Mutating a minibinder against WD repeat-containing protein 92

The target is WD repeat-containing protein 92: MIRFCSIHIQEAHKSTIWQVRHLPQNRDIFMTAGGAGNLHLWKYEYPAQRSKKDSDEVDMGVAGTVTLLQNVTLSTQPIASLDWSPDKQGLCVCSAFDQSVRVLIVTKLNRV

The starting binder is: GFHVLANDGRIIVFSIRADGRSPEELMGDAREELSELLAAPDLDEFSPDLRRRLRAIARRYEREPPSRAALRRFFRDMADAFEESARERARQ

Predicted structure:
């Protein structure tokens, strides 16, 4: 449920978000790339009582939380592209307008 | 250059210039960046096991014929090395 958390993610970036890419192996983990050359790694967590409903509202959802796992500033230029490898969990490629391609190795994803 | 985040970090970054470069040039850059990492004065911040794994990768790819497949294998091996180091640290 990203809609409730979009303002939180935007505030963390301090700039326009150019890319959102979910980890192929676990869609609750995703990376956002911003125009200020920054990346943020997030985890969406469902609330413990997501299926529990208020007695007055059958479809009342409890919003999950988005937890920032880490951020990094890679460049002073915008991140142009961001792609996770489907073949190796945690391996990601991004490019920026500073003419660099960056390979990211993201660890500790099994313990989020 | 390579960015290695602190011990509580999850993201390790390898920067490669991509000015329309061929797989040959990109593989050369990747090998050079690893060589510079292995020669850096702050290499001692890596565990002995991680250092051994990185040196083994450097030897494996020293004369590897360049290709997109070789470049993908190189970074997969790098990711394996850093992930295994993170798992070892977590067990302590």
């Amino acid at each position: 449920m990203i809609r409730f958390c979009s303002i939180h993610i935007q505030e963390a970036h301090k700039s326009t978000i150019w890319q959102v890419r979910h980890l192929p192996q676990n869609r609750d983990i995703f990376m956002t790339a911003g125009g200020a050359g920054n990346l943020h790694l997030w985890k969406y967590e469902y609330p413990a009582q997501r299926s529990k409903k208020d007695s007055d509202e059958v479809d009342m959802g409890v919003a999950g939380t988005v937890t920032l796992l880490q951020n990094v500033t890679l460049s002073t230029q915008p991140i142009a592209s961001l792609d996770w490898s489907p073949d190796k969990q945690g391996l990601c490629v991004c490019s920026a307008f500073d003419q660099s391609v960056r390979v990211l190795i993201v660890t500790k994803l099994n313990r989020v | 250059g390579f960015h290695v985040l602190a011990n509580d970090g999850r993201i390790i970054v390898f920067s490669i210039r991509a000015d329309g470069r061929s797989p040959e040039e990109l593989m050369g850059d990747a090998r050079e960046e690893l060589s510079e990492l292995l020669a850096a004065p702050d290499l001692d911040e890596f565990s002995p096991d991680l250092r051994r794994r990185l040196r083994a990768i450097a030897r494996r790819y020293e004369r590897e014929p360049p290709s997109r497949a070789a470049l993908r294998r190189f970074f997969r091996d790098m990711a394996d090395a850093f992930e295994e180091s993170a798992r070892e640290r977590a067990r302590q």

All structures and outcomes here are computed predictions, not measurements, and real binding may differ.

1. The first mutation is L5M, at a binder loop leucine that grazes target Gln70 and Val72. Predicted affinity is about unchanged, so the starting design remains the baseline. Methionine brushes only Gln70, and binder Ala18 loses a backbone hydrogen bond to target Gln99. Neither side chain seems buried enough for the swap to matter.

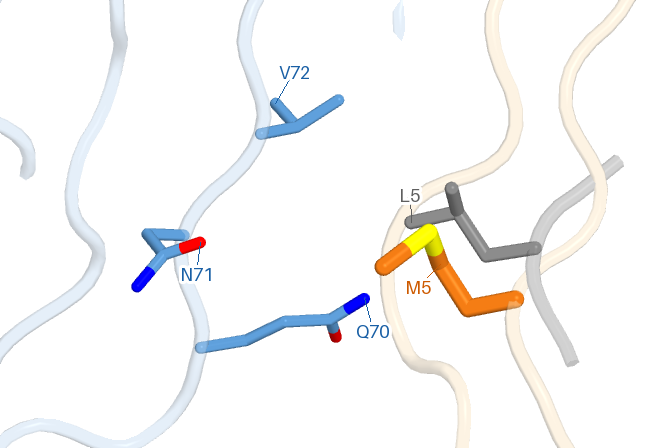
L5M beside target Gln70, Asn71 and Val72, with the old side chain gray, the new one orange and target residues blue. The close-ups each come from a single predicted structure, whose polar contacts are dashed; only those that persist from model to model count as bonds in the text.

2. A79L enlarges an alanine in the binder's third helix that sits against target Lys88 and Ile105. Predicted affinity falls sharply, and Ala79 stays. No reliable complex emerges, but a likely reason is that the helix lies too close to the target to fit a leucine.

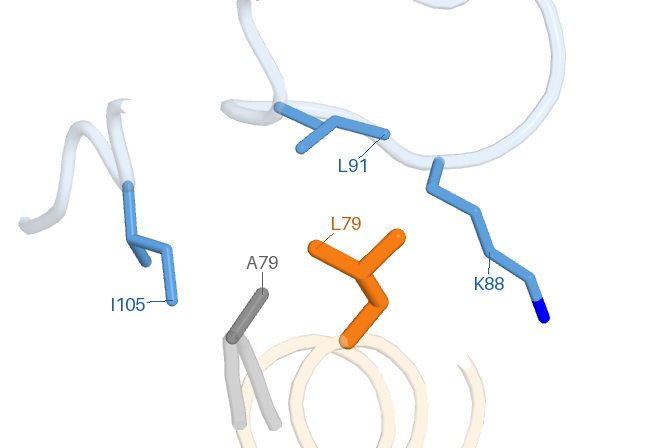
A79L with target Lys88, Leu91 and Ile105.

3. This round combines L5A, N7Q, I12V and F14V. In the binder's loop, Leu5 has only glancing contacts and Asn7 no steady ones. In its first strand, Ile12 and Phe14 pair with the backbone of target Ile105 and Val103 respectively, and Phe14 also rests on Ile105. A large fall in predicted affinity rules the set out. The binder cannot be placed confidently; losing the phenyl ring is plausibly costly, though no mutation is isolated.

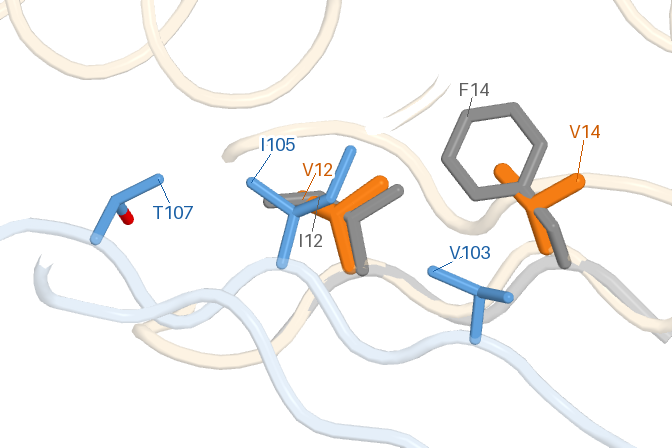
F14V and I12V near target Val103, Ile105 and Thr107.

4. R10W replaces a loop arginine that hydrogen-bonds through its backbone to target Gln70 and Thr107, and both leans on and hydrogen-bonds to target Lys108. Predicted affinity holds level, leaving the baseline as it is. Tryptophan keeps the Thr107 bonds and lies against target Leu41, Leu69, Gln70, Lys108 and Val112. The added packing may simply offset the lost hydrogen bonds.

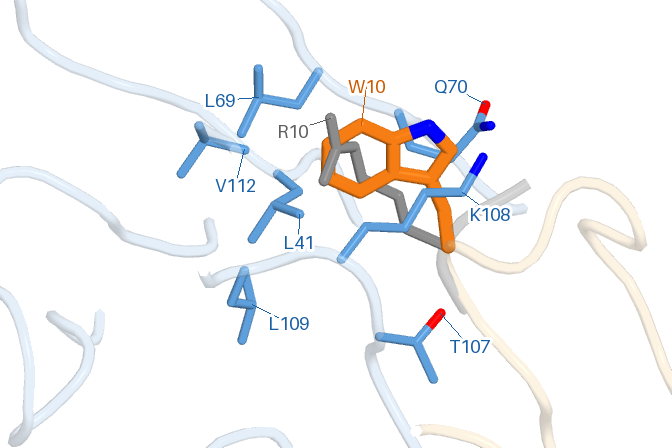
R10W among target Leu41, Leu69, Gln70, Thr107, Lys108 and Val112.

5. I12L alters the strand residue paired with the backbone of target Ile105. Predicted affinity falls, and Ile12 is retained. The pairing survives, so the contacts do not explain the loss. Perhaps beta-branched isoleucine holds the strand shape better.

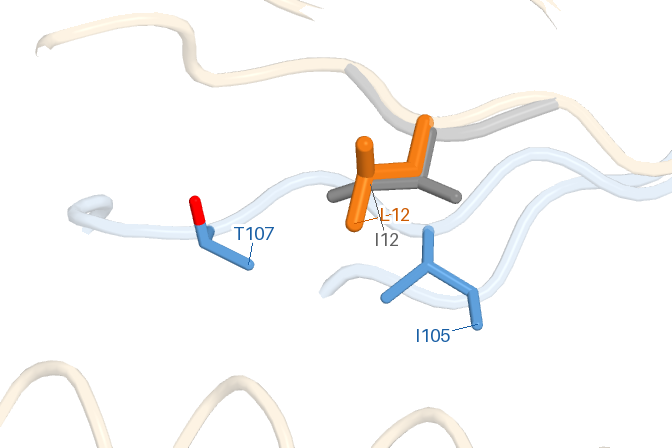
I12L beside target Ile105 and Thr107.

6. E83V swaps a third-helix glutamate that hydrogen-bonds to the backbone of target Lys108. The fall in predicted affinity is steep, and the mutation is dropped. There is no trustworthy structure to inspect, but valine's side chain cannot make that bond and suits helices less well, and either could contribute.

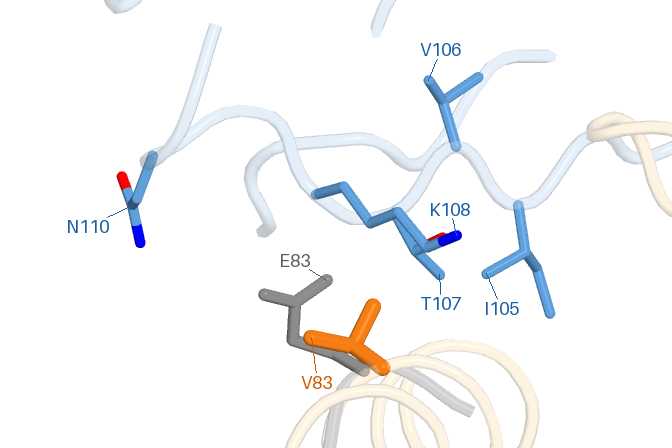
E83V laid onto the earlier design's pose, near target Ile105, Thr107 and Lys108.

7. N7P, G9E, S15T and M78L come together. In the binder's loop, Asn7 has no lasting contact and Gly9 skims target Gln70, Thr107 and Lys108. Its strand Ser15 hydrogen-bonds to target Arg102, and its helical Met78 grazes target Ile105. Predicted affinity rises, and all four enter the baseline. Pro7 and Glu9 make backbone hydrogen bonds to Lys108, Glu9 packs against Gln70, and Thr15 trades the Arg102 bond for packing. Leu78 still only grazes Ile105, while binder Arg10 gains contact with target Leu69. A better-seated loop may be the reason, but the credit cannot be divided.

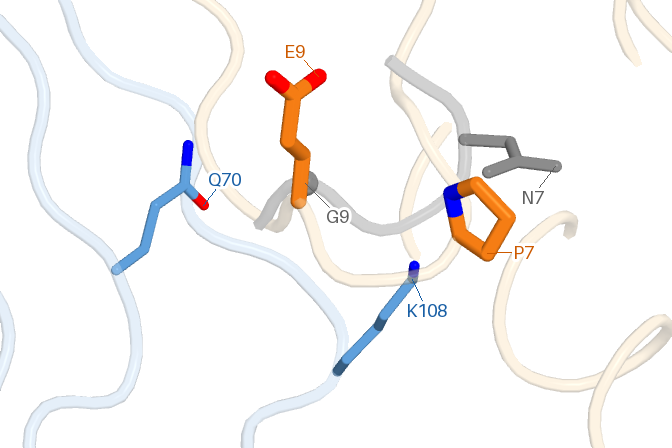
G9E and N7P with target Gln70 and Lys108.

8. F46Y adds a hydroxyl to a loop phenylalanine with no consistent target contact. With it, predicted affinity rises, so Tyr46 is carried forward. The tyrosine lightly touches target Thr107 and Lys108, while binder Ala18 loses its backbone bond to target Gln99. These contacts hardly explain the gain, though a more polar ring might suit the interface rim.

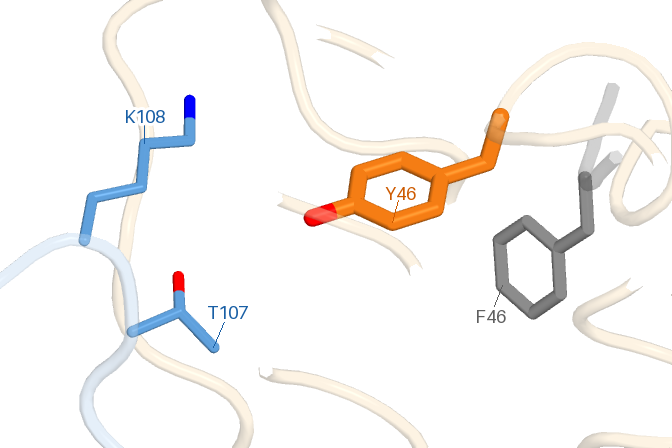
F46Y near target Thr107 and Lys108, with the old binder laid onto the new pose.

9. R76D reverses the charge of a third-helix arginine that hydrogen-bonds to the backbone of target Asp87 and lies against target Lys88. Predicted affinity falls, and Arg76 remains. Aspartate keeps the Lys88 contact but loses the bond, and binder Arg72 forms a salt bridge with Asp87. Placing another negative charge near Asp87 is probably unfavorable.

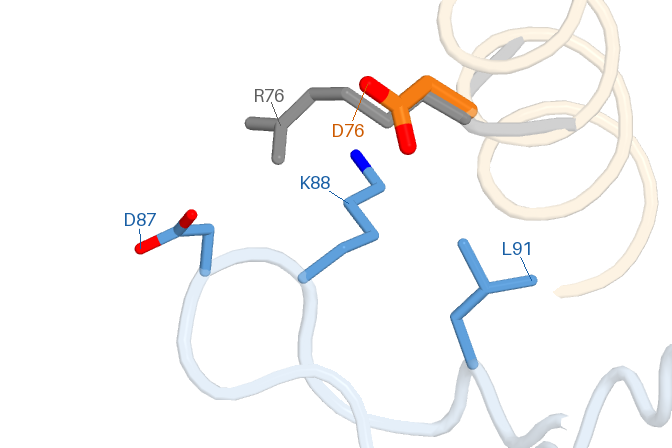
R76D with target Asp87, Lys88 and Leu91.

10. Next are T15P in the strand, A18K in the loop after it, and F75Q and F82Y in the third helix. On the target, the old threonine contacts Arg102, the alanine Val101, the first phenylalanine Leu91 and Val103, and the second Ile105. Predicted affinity falls a long way, and none is kept. The binding mode becomes uncertain. Proline may distort the strand and glutamine may weaken the hydrophobic patch, but their effects cannot be separated from the others.

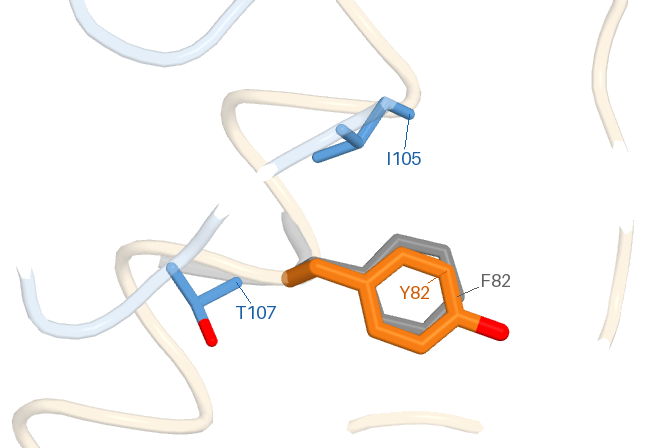
F82Y laid onto the earlier design's pose, beside target Ile105 and Thr107.

11. This round makes E9A and D19E in loops, and D80E and R87Y in the third helix. Binder Glu9 engages target Gln70 and Lys108, and binder Asp19 rests on target Gln99. In the helix, Asp80 forms a salt bridge with target Lys88, and Arg87 skims target Asn110 and Arg111. The set is discarded because predicted affinity falls. Ala9 and Glu19 make only faint contacts, Glu80 keeps the bridge, Tyr87 packs against Arg111, and binder Arg76 loses its bond to target Asp87. Looser loop contacts are one possible cause.

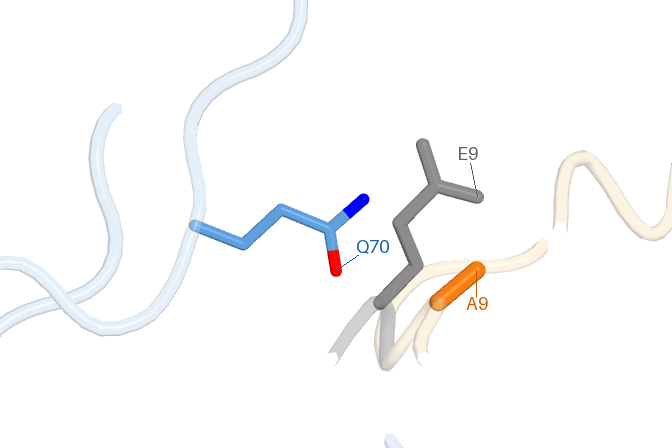
E9A beside target Gln70.

12. F14H changes the strand phenylalanine that pairs with target Val103 and covers target Ile105. Predicted affinity falls heavily, so Phe14 stays. Histidine preserves the backbone bond but loses the Ile105 packing, suggesting that a smaller, polar ring is a poor match for this greasy surface.

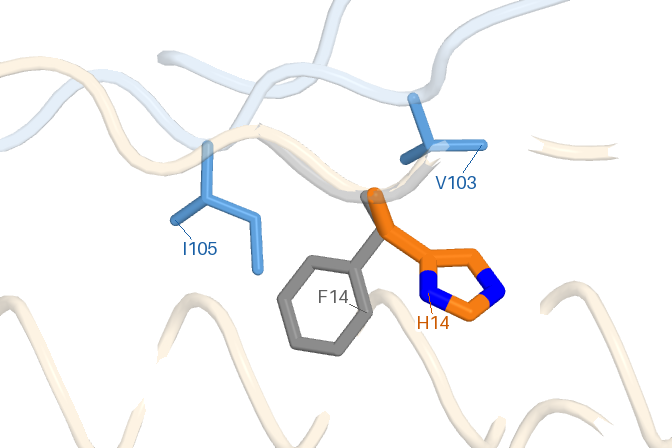
F14H with target Val103 and Ile105.

13. D42A removes a loop charge that has no stable contact with the target. Predicted affinity hardly moves, and the baseline stands. Alanine makes no steady contact either, which probably explains the indifference, although binder Ala18 regains its backbone bond to target Gln99.

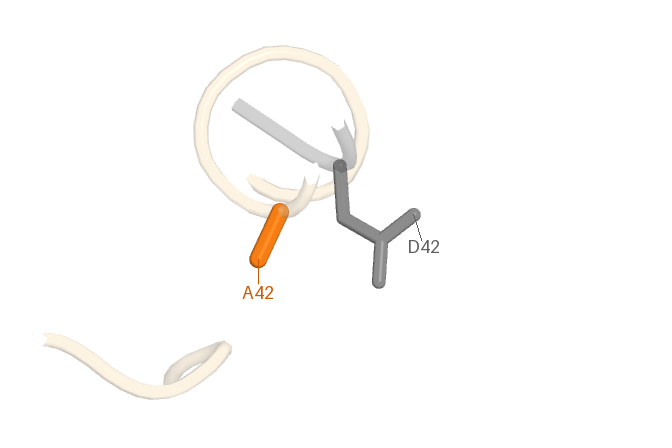
D42A, with no target residue close enough to draw.

14. I16P acts at the end of the strand, where isoleucine pairs with the backbone of target Val101. Predicted affinity falls, and proline is not adopted. The pairing disappears, plausibly because proline lacks an amide hydrogen and constrains the backbone. Contacts shift elsewhere too: binder Pro7 loses its bond to target Lys108, binder Leu5 replaces Ile11 against target Val72, and binder Phe14 moves from target Ile105 to Val103.

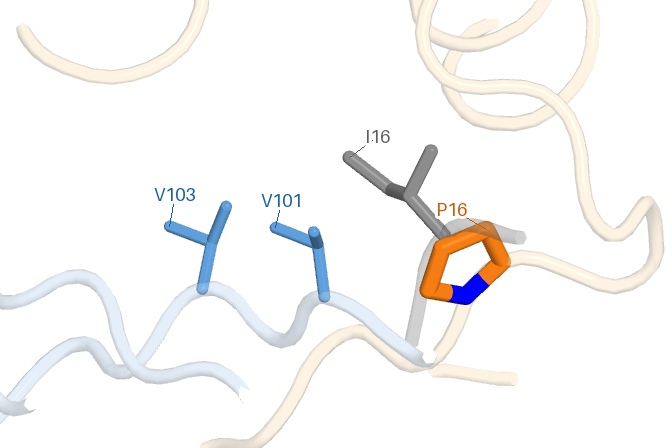
I16P near target Val101 and Val103.

15. A6G trims a loop alanine that just reaches target Lys108. There is no real change in predicted affinity, so Ala6 is kept. Glycine makes the same light contact, and the bond between binder Ala18 and target Gln99 reappears. The methyl group seems to contribute little.

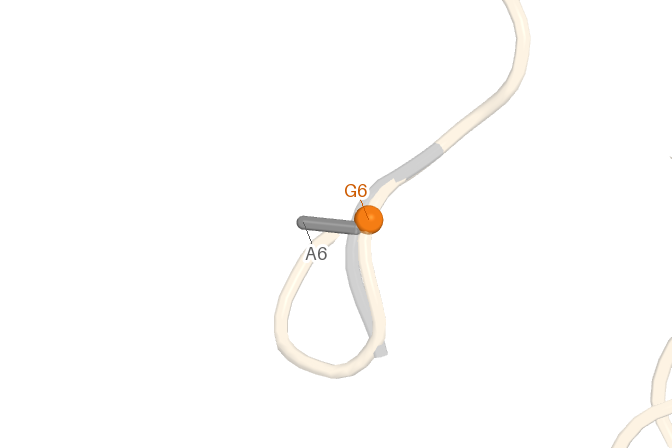
A6G, with no target residue near enough to be shown.

16. I16L puts leucine in place of the strand isoleucine paired with target Val101. Predicted affinity rises, making this the new baseline. The backbone bond persists, and binder Arg76 loses its hydrogen bond to target Asp87, so the contacts offer no clear explanation. Leucine's shape may simply fit the strand's end better.

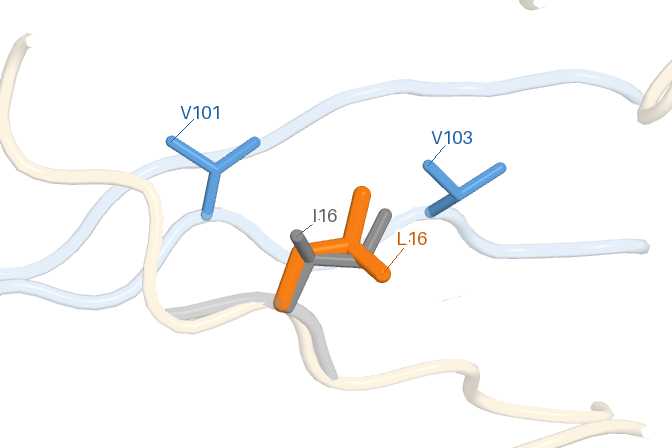
I16L near target Val101 and Val103.

17. V13I and L16Y in the strand accompany L78W and A79E in the third helix. Binder Val13 nestles among target Leu74, Arg102 and Leu104, and binder Leu16 pairs with target Val101. In the helix, Leu78 grazes target Ile105, while Ala79 sits against it and target Lys88. Predicted affinity falls drastically, and all four are dropped. No dependable pose is found. Every replacement is larger, so crowding is likely, and round 2 makes position 79 a suspect without proving it.

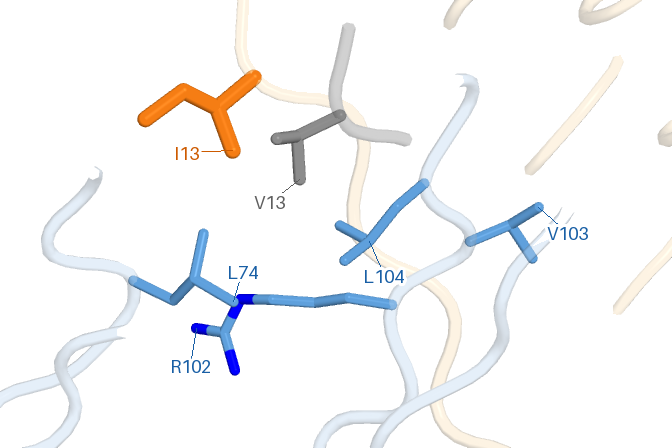
V13I laid onto the earlier design's pose, among target Leu74, Arg102, Val103 and Leu104.

18. F14W enlarges the strand residue that pairs with target Val103 and rests on target Ile105. Predicted affinity falls, leaving Phe14 in place. Tryptophan keeps the backbone bond but packs against Val103 instead of Ile105. Binder Arg10 also loses target Leu69, while binder Ala90 gains target Arg111. As with histidine, leaving Ile105 appears costly, though the substitute packing may soften the loss.

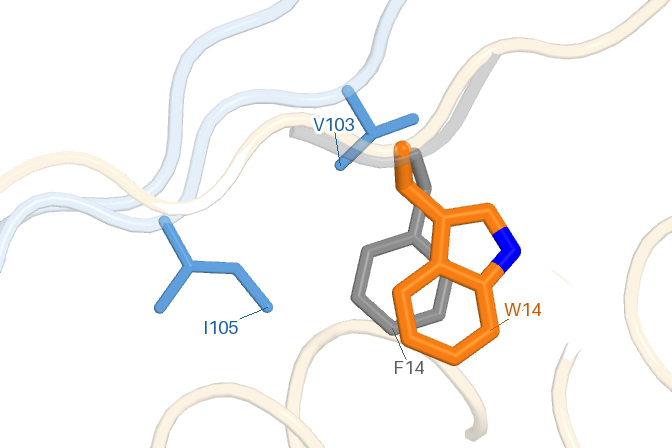
F14W with target Val103 and Ile105.

The best design is the baseline from round 16, carrying N7P, G9E, S15T, I16L, F46Y and M78L. Its predicted affinity is far above that of the starting binder, and its interface is modelled with confidence.

Its sequence is: GFHVLAPDERIIVFTLRADGRSPEELMGDAREELSELLAAPDLDEYSPDLRRRLRAIARRYEREPPSRAALRRFFRDLADAFEESARERARQ

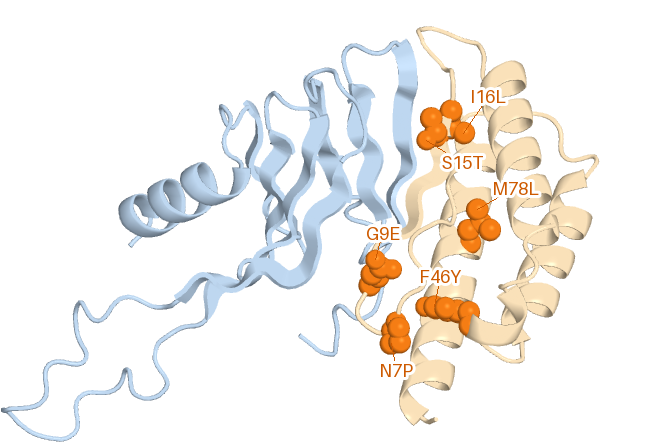
The final complex, with the target pale blue, the binder pale orange and side chains that differ from the start as orange spheres.

The predictions favor a binder strand whose positions 10, 12, 14 and 16 pair with the backbone of target Thr107, Ile105, Val103 and Val101. Among the side chains tried, they prefer isoleucine at 12, phenylalanine at 14 to cover target Ile105, and leucine at 16, while position 10 accepts arginine or tryptophan. Binder Ile11 and Val13 add nonpolar packing. Tyr46 is favored individually, and Pro7, Glu9, Thr15 and Leu78 as a group.

Alongside the strand, the favored binder helix sets Phe75 and Phe82 against hydrophobic target residues, with a small alanine at 79. It also offers Arg76 and Asp80 to target Lys88, and Glu83 to the backbone of target Lys108. The predictions argue against bulk at binder position 79, aspartate at 76, valine at 83, proline in the strand, and a more polar or larger ring at 14. The single mutations tried at loop positions 5, 6 and 42 make little predicted difference.